The target is the ferredoxin subunit of nitrite reductase and ring-hydroxylating dioxygenase from Methanosarcinaceae.

Target sequence: MSAWIVAMEDKLAEEKMNVITVEGKKILLIRKEGTVYAIDNKCPHMGCPLKGGILEGYVLKCSCHNWGFDIRTGMNAKTGAYVDKPDSKVSTYQTKISDGNISVML

Starting nanobody, numbered sequentially along the chain: ELQLVESGGGLVQAGGSLTVSCAASGRTISNSVLGWSRQAPGKERELVAGINRRGNIIYADTVKGRFTISRDNAKNTLYLQMNSLKPEDTAMYYCAANVRESPGEYKYYWGQGTQVTVSG

Backbone model:
Amino acid sequence: MSAWIVAMEDKLAEEKMNVITVEGKKILLIRKEGTVYAIDNKCPHMGCPLKGGILEGYVLKCSCHNWGFDIRTGMNAKTGAYVDKPDSKVSTYQTKISDGNISVML
Amino acid sequence: ELQLVESGGGLVQAGGSLTVSCAASGRTISNSVLGWSRQAPGKERELVAGINRRGNIIYADTVKGRFTISRDNAKNTLYLQMNSLKPEDTAMYYCAANVRESPGEYKYYWGQGTQVTVSG
């Protein structure tokens, strides 16, 4: 059974991004259309942080090499100029909003 | 650097009560999201209770109505009052704080845990 943690207060604005670090793992929280999504903050290409990338619809593009990942599924959108690992993806995590808090299932 | 130290665990009979405490040092926790999690042998760690800086509280369904989380900001301490204890509440109880390190950057700190054992 996976474990819920309380990640932050429910104060993440639309399209804003926050990173939480839990035991060395960096998890990116993103609000899009009212829902909070949680994904690994590490781009699998070269390890660049995904926080601060460009969010176009549900695809978050890494700032280093423009690799895009769908924040709902973690799947590679194949938007990078040079794709040598086309099946790479980022992990996603379940979230919930309850009683003024955003929680994440690790 | 934030350090969290739990105390107050021990052996208690079913139906009894116990309060566990978490003393924070190195930083104040008044502006942090705080929580208690527990891990029983052979099981994954589970959230028991959380409290944010505004006082909004969440409890796991398994403890709602029996456990009470609270914080004392003057003492930099988090508490969990556990009433009507059951053998299934036996676990290592961990204090946690989710601290804002900078805008948009949070870090989750864990204590070392305090053992609660409920017999009978």

Every structure and binding outcome here comes from a computer prediction, and none has been measured in an experiment.

## Design 1: positions 58, 107 and 108

What happens when the binder changes isoleucine 58 to histidine in CDR2, with lysine 107 to tyrosine and tyrosine 108 to serine in CDR3? Predicted affinity falls sharply, and no reliable complex emerges. Tyr108 rests against the target's Ile5 and Val22, a nonpolar surface that serine is probably too small to cover, though the other substitutions may contribute. The starting nanobody remains the parent sequence, the best so far and the basis for the next design.

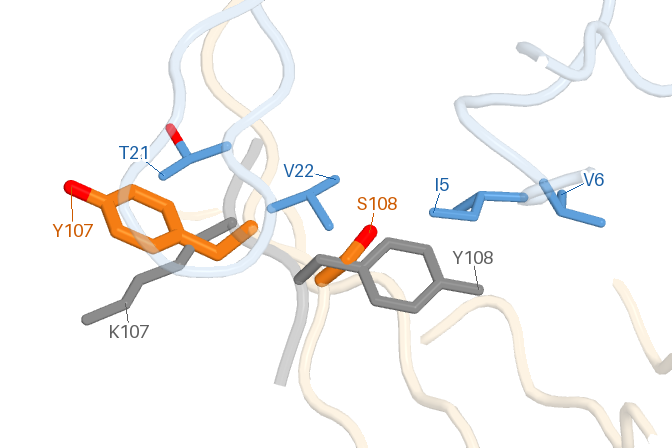
Tyrosine 108 to serine and lysine 107 to tyrosine, with old side chains gray, new ones orange, and target Ile5, Val6, Thr21 and Val22 blue. In every panel, a dashed line is a polar contact in that particular model; the text goes by what most predictions agree on, which may be fewer bonds.

## Design 2: positions 50 and 56

How does CDR2 take glycine 50 to lysine with asparagine 56 to phenylalanine? The calculation strongly disfavors the pair and cannot place the binder with confidence. In the parent sequence, Gly50 just grazes the target's Val6, and Asn56 brushes its Asp99 and Asn101. Light contact need not mean spare room, and either larger side chain may crowd the site. Neither is kept.

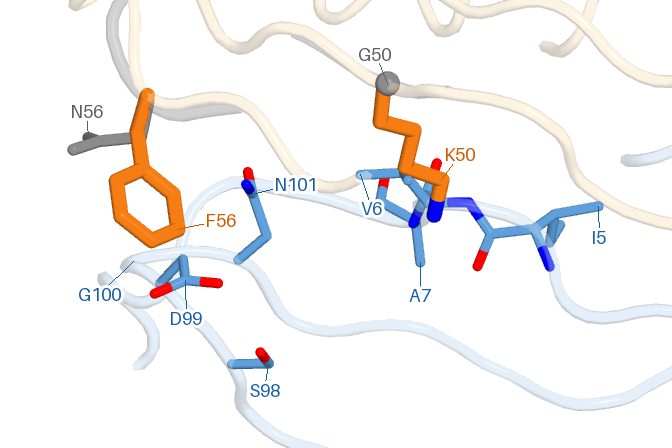
Glycine 50 to lysine and asparagine 56 to phenylalanine, overlaid on the parent pose near target Val6, Asp99 and Asn101.

## Design 3: positions 105 and 108

What about glutamate 105 to arginine and tyrosine 108 to histidine, both in CDR3? Together they are expected to hurt badly, so the parent sequence stands. Glu105 forms a salt bridge with the target's Lys51, which arginine would probably repel, and histidine offers a smaller, more polar ring to the target's Ile5 and Val22. With no dependable pose, both explanations remain inferences.

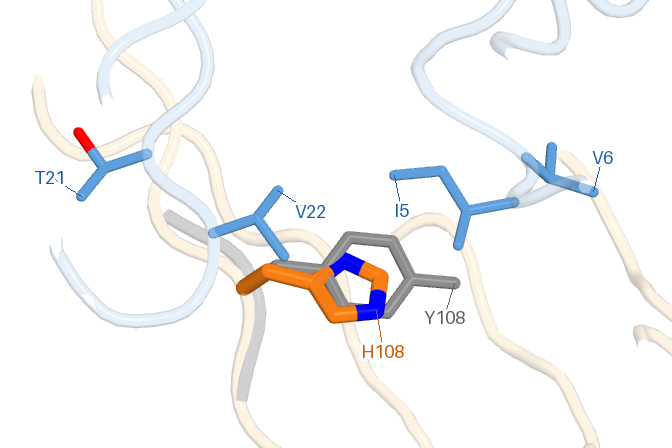
Tyrosine 108 to histidine, overlaid on the parent pose beside target Ile5, Val6, Thr21 and Val22.

## Design 4: positions 56 and 104

Does the binder gain or lose from asparagine 56 to leucine and, in CDR3, glycine 104 to glutamine? It loses a great deal of predicted affinity, and both are dropped. The backbone of Gly104 hydrogen-bonds to the target's Val19 backbone and to its Lys51. Glycine adopts backbone angles that strain other residues, so a side chain could disturb those bonds, although the new pose is too uncertain to show it.

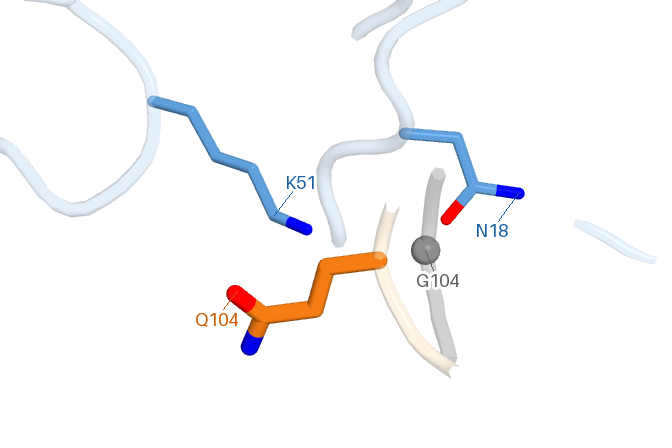
Glycine 104 to glutamine, superimposed on the parent pose near target Asn18 and Lys51.

## Design 5: positions 52 and 98

What follows from asparagine 52 to glycine in CDR2 and asparagine 98 to glutamine in CDR3? This design is heavily disfavored by the calculation, lacks a trustworthy pose and is set aside. Asn52 hydrogen-bonds to the target's Asn101 and Gly100 backbone, while Asn98 bonds to the backbone of the target's Ala7. Removing one amide and lengthening the other plausibly upsets bonds that depend on exact reach.

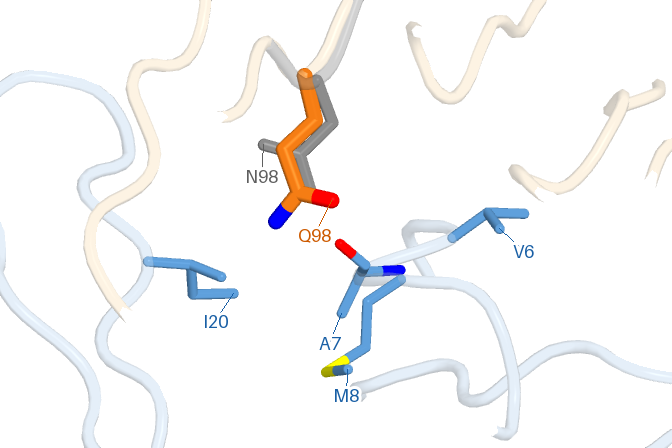
Asparagine 98 to glutamine, laid onto the parent pose among target Val6, Ala7, Met8 and Ile20.

## Design 6: positions 56, 104 and 105

How do asparagine 56 to tyrosine, glycine 104 to aspartate and glutamate 105 to aspartate fare together? Predicted affinity drops steeply, leaving the parent sequence in place. Asp105 retains the negative charge but may fall short of the target's Lys51. Meanwhile, position 104 loses flexibility and position 56 gains a bulky ring. The modelled complex is too doubtful to separate these effects.

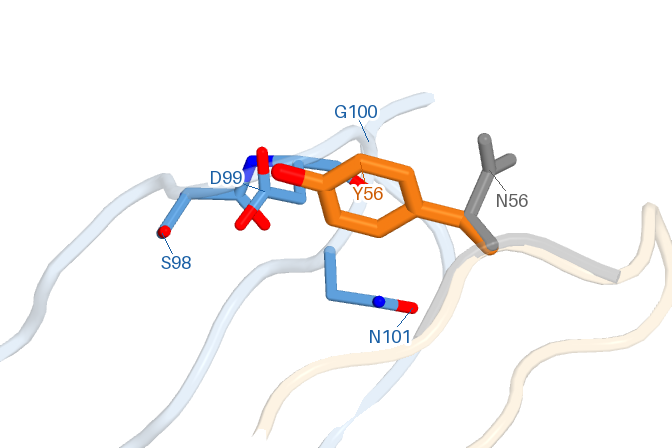
Asparagine 56 to tyrosine, overlaid on the parent pose beside target Ser98 through Asn101.

## Design 7: positions 56 and 104

Is asparagine 56 to arginine, with glycine 104 to valine, expected to help or hurt? It is expected to hurt greatly, and neither substitution stays. Arginine could in principle pair with the target's nearby Asp99, but no credible pose supports that. Branched valine may also restrict the backbone where Gly104 meets the target's Val19.

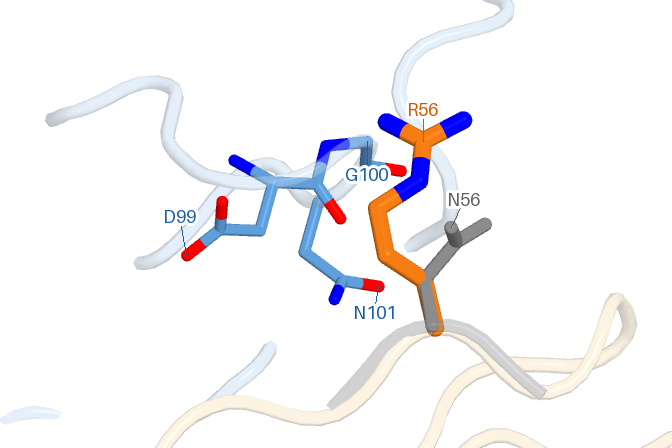
Asparagine 56 to arginine, placed on the parent pose near target Asp99, Gly100 and Asn101.

## Design 8: positions 58 and 104

What if isoleucine 58 to tyrosine accompanies glycine 104 to valine? Computed affinity falls far below that of the parent sequence, which is retained, and the binder's placement is uncertain. Ile58 only skims the target's Val6, Lys96 and Ser98, and tyrosine may not fit there. Val104 is shared with the previous design, which casts suspicion on it without isolating it.

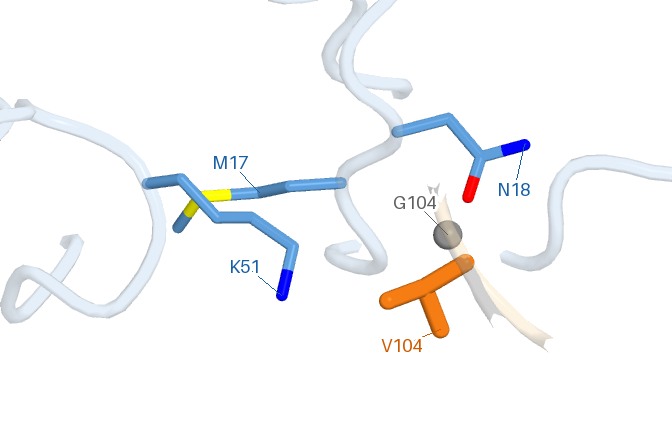
Glycine 104 to valine, with target Met17, Asn18 and Lys51.

## Design 9: positions 106 and 107

How does CDR3 respond to tyrosine 106 to phenylalanine and lysine 107 to glutamine? Predicted affinity rises sharply, and this becomes the parent sequence. Like tyrosine, Phe106 lies against the target's Asn18 and Ile20 and pairs its backbone with Val19 and Thr21. Gln107 keeps lysine's contact with the target's Thr21 and adds a hydrogen bond to that residue's backbone. Elsewhere, binder Glu44 loses its bond to the target's Ser2 backbone. A neutral amide may suit this strand edge better than a charge, but either substitution could supply the gain.

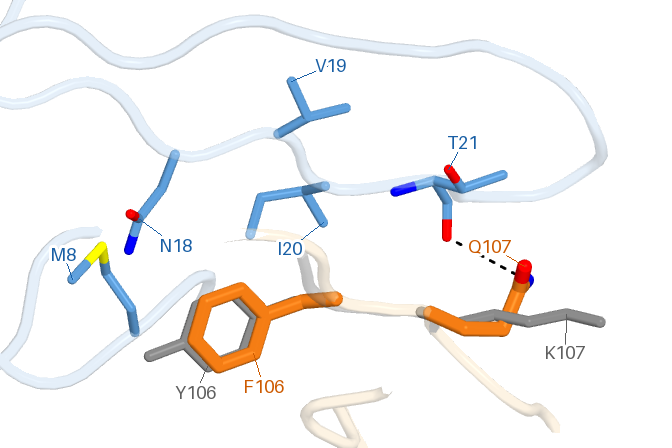
Tyrosine 106 to phenylalanine and lysine 107 to glutamine, with target Met8 and Asn18 through Thr21.

## Design 10: positions 56 and 104

What do asparagine 56 to histidine and glycine 104 to leucine do to this parent sequence? They are strongly disfavored by the calculation, which finds no convincing complex, and are discarded. Asn56 now sits against the target's Gly100, where a ring may be awkward. Leucine adds bulk where Gly104 brings the two backbones together.

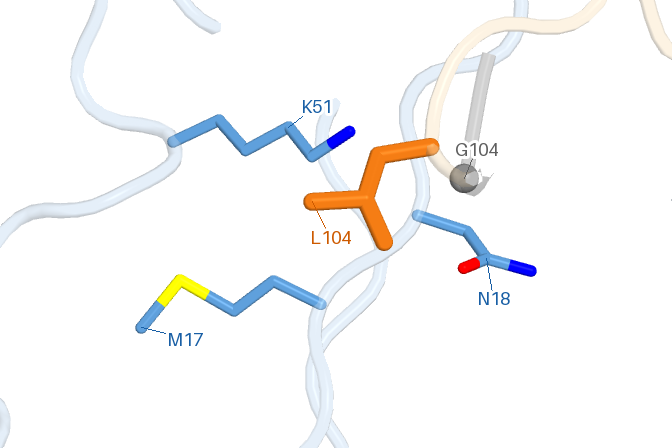
Glycine 104 to leucine, overlaid on the parent pose near target Met17, Asn18 and Lys51.

## Design 11: positions 52 and 104

Where do asparagine 52 to proline and glycine 104 to tyrosine lead? They bring a large fall in predicted affinity and an unreliable pose, so the parent sequence holds. Proline cannot reproduce the amide's hydrogen bonds to the target's Gly100 and Asn101, and tyrosine may distort CDR3 beside the target's Val19. Both loops could therefore be affected at once.

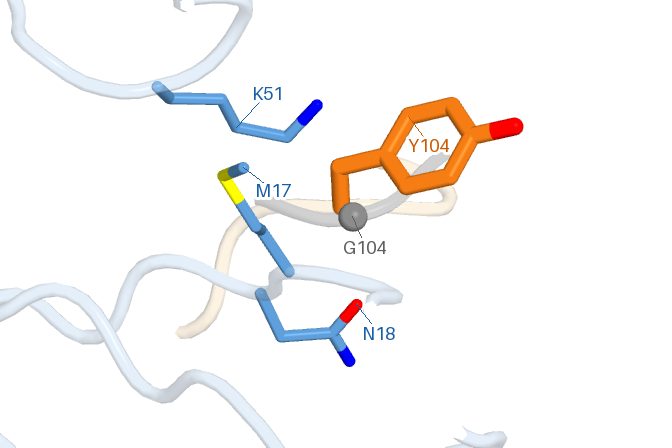
Glycine 104 to tyrosine, beside target Met17, Asn18 and Lys51.

## Design 12: positions 57 and 106

What comes of isoleucine 57 to alanine in CDR2, with phenylalanine 106 to tyrosine? The pair is favored by the calculation and enters the parent sequence. Contacts at the two positions stay the same, with Ala57 still only brushing the target's Asp99 and Asn101. Elsewhere, binder Arg45 gains a salt bridge to target Glu23, the Asn56 backbone bonds to target Asn101, and Ile58 settles against target Val6. A smaller residue at 57 may let its neighbors seat better, though it is not tested alone.

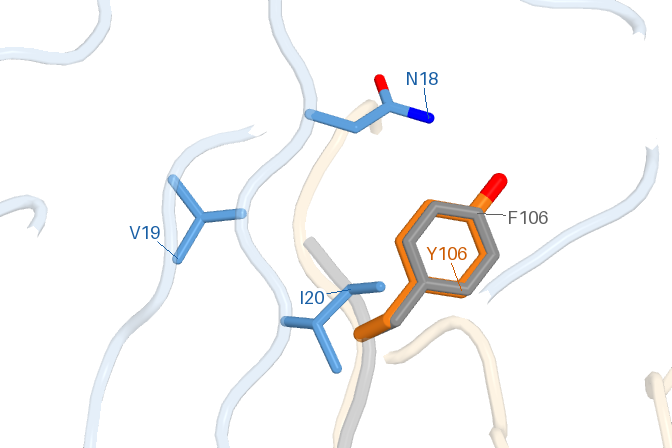
Phenylalanine 106 to tyrosine, with target Asn18, Val19 and Ile20.

## Design 13: positions 33 and 54

How does the binder fare with valine 33 to leucine in CDR1 and arginine 54 to lysine in CDR2? Predicted affinity falls a long way, and neither is adopted. Leu33 keeps valine's contacts with the target's Val6 and Met8 and also reaches its Glu9, while binder Asn98 gains a bond to the Val6 backbone. However, Lys54 loses arginine's salt bridge to Glu9 and sits near the target's positive Lys11. Binder Asn52 and Asn56 also lose hydrogen bonds to the target's Gly100 and Asn101, respectively. These polar losses seem to outweigh the added contacts.

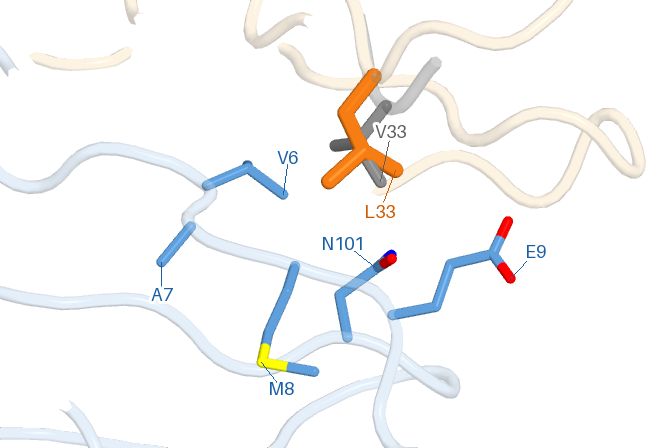
Valine 33 to leucine, among target Val6, Met8, Glu9 and Asn101.

## Design 14: positions 52, 57 and 107

What is the effect of asparagine 52 to glycine, alanine 57 to isoleucine and glutamine 107 to lysine? The trio is expected to hurt severely and is not carried forward. No secure pose is available, but glycine removes the side chain lying against the target's Glu9 and Asn101, and lysine probably forfeits glutamine's bond to the target's Thr21. Ile57 also reverses part of an earlier favored pair.

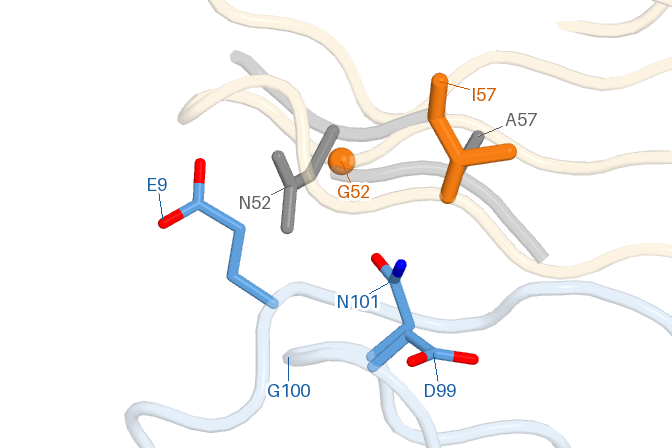
Asparagine 52 to glycine and alanine 57 to isoleucine, laid onto the parent pose near target Glu9 and Asp99 through Asn101.

## Design 15: positions 53, 58 and 106

How do arginine 53 to lysine and isoleucine 58 to glutamine in CDR2 combine with tyrosine 106 to phenylalanine? Predicted affinity rises, and all three join the parent sequence. Lys53 keeps its packing and backbone hydrogen bond with the target's Glu9, giving up arginine's salt bridge but also its close approach to the target's like-charged Lys11. Gln58 still touches the target's Val6 and Asp99, and trades packing against Ser98 and Asn101 for hydrogen bonds to Asn101 and Ser103. An amide plausibly suits this partly polar patch. Phe106 preserves tyrosine's contacts, and the credit cannot be divided among the three.

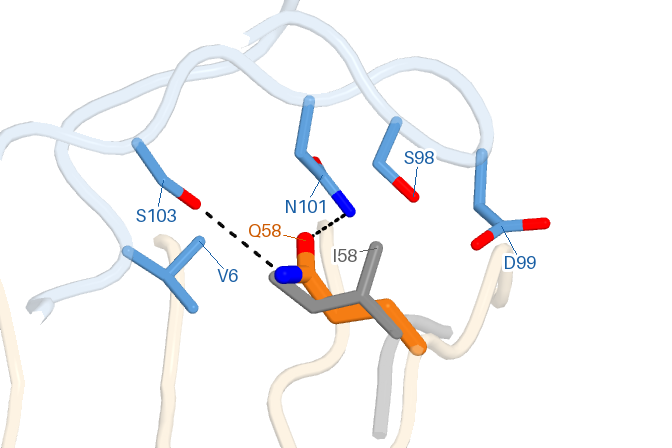
Isoleucine 58 to glutamine, with target Val6, Ser98, Asp99, Asn101 and Ser103.

## Design 16: positions 52 and 108

Which way do asparagine 52 to glutamine and tyrosine 108 to phenylalanine move the prediction? Computed affinity falls steeply, so the parent sequence is unchanged. Lacking the hydroxyl, Phe108 loses the hydrogen bond that Tyr108 now makes to the target's Val6 backbone, along with contact to its Ile20. Gln52 keeps both hydrogen bonds but no longer packs against the target's Asn101. Binder Val33 also parts from target Met8, Arg54 loses its salt bridge to target Glu9, and Gln58 shifts its packing from target Val6 to Asn101. Small chemical changes apparently spread across the interface.

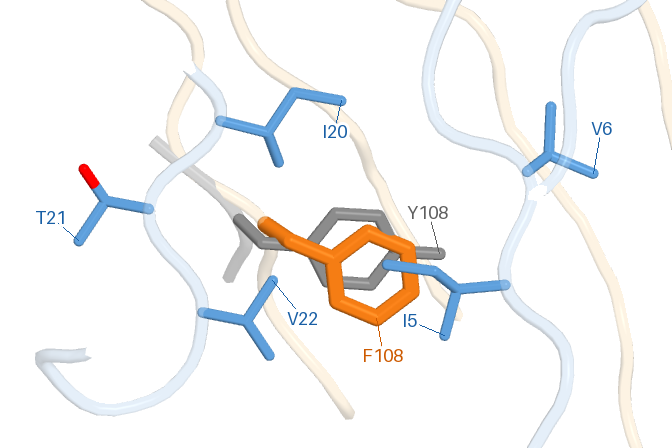
Tyrosine 108 to phenylalanine, with target Ile5, Val6 and Ile20 through Val22.

## Design 17: positions 33 and 105

What happens with valine 33 to glutamate and glutamate 105 to glutamine? The calculation disfavors them by a wide margin, leaving the pose unresolved and the parent sequence in place. Glu33 would press a charge against the target's nonpolar Val6 and Met8, and neutral Gln105 cannot form the salt bridge to its Lys51. Either could explain the loss.

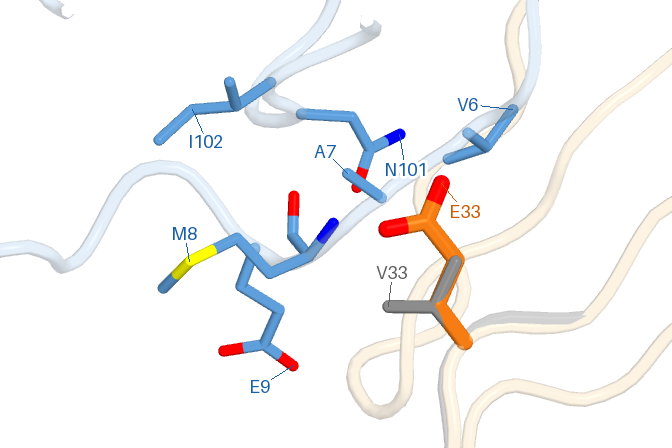
Valine 33 to glutamate, overlaid on the parent pose near target Val6, Met8, Glu9 and Asn101.

## What the predictions favor

Design 15 is the best overall, with a confidently modelled interface and predicted affinity far above the start. It carries Lys53, Ala57, Gln58, Phe106 and Gln107.

Final sequence: ELQLVESGGGLVQAGGSLTVSCAASGRTISNSVLGWSRQAPGKERELVAGINKRGNAQYADTVKGRFTISRDNAKNTLYLQMNSLKPEDTAMYYCAANVRESPGEFQYYWGQGTQVTVSG

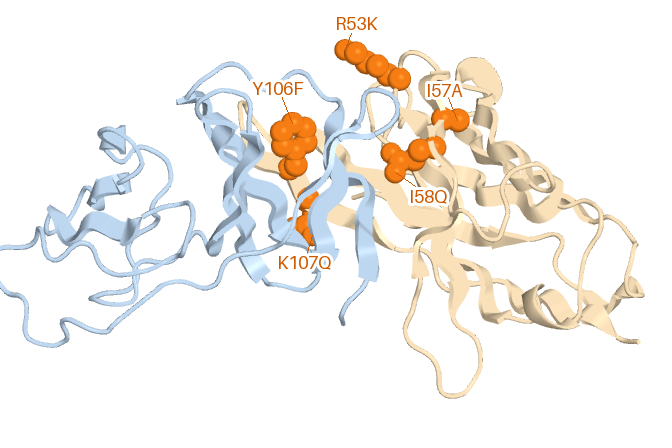
The whole final complex, with the target pale blue, the binder pale orange and side chains that differ from the start as orange spheres.

The predictions favor a CDR3 whose backbone pairs with the target's strand at Val19 and Thr21. That arrangement uses glycine at 104, glutamate at 105 for the target's Lys51, either phenylalanine or tyrosine at 106, glutamine at 107, and tyrosine at 108 for both its ring and its hydroxyl.

Nonpolar binder residues cover the target's stretch from Trp4 to Met8: Val33 in CDR1, with Leu47 and Trp110 in the framework. Binder Asn98 adds a hydrogen bond to the backbone there. In CDR2, the favored set is Asn52 and Gln58 bonding around the target's Asn101, Lys53 and Arg54 engaging its Glu9, and compact Asn56 and Ala57.

The calculations argue against a side chain at binder position 104, extra bulk at 50 or 56, a larger or charged residue at 33, and replacing Asn52, Glu105 or Tyr108. Because every substitution comes with others, these preferences are inferred from combinations, and are firmest where several designs agree.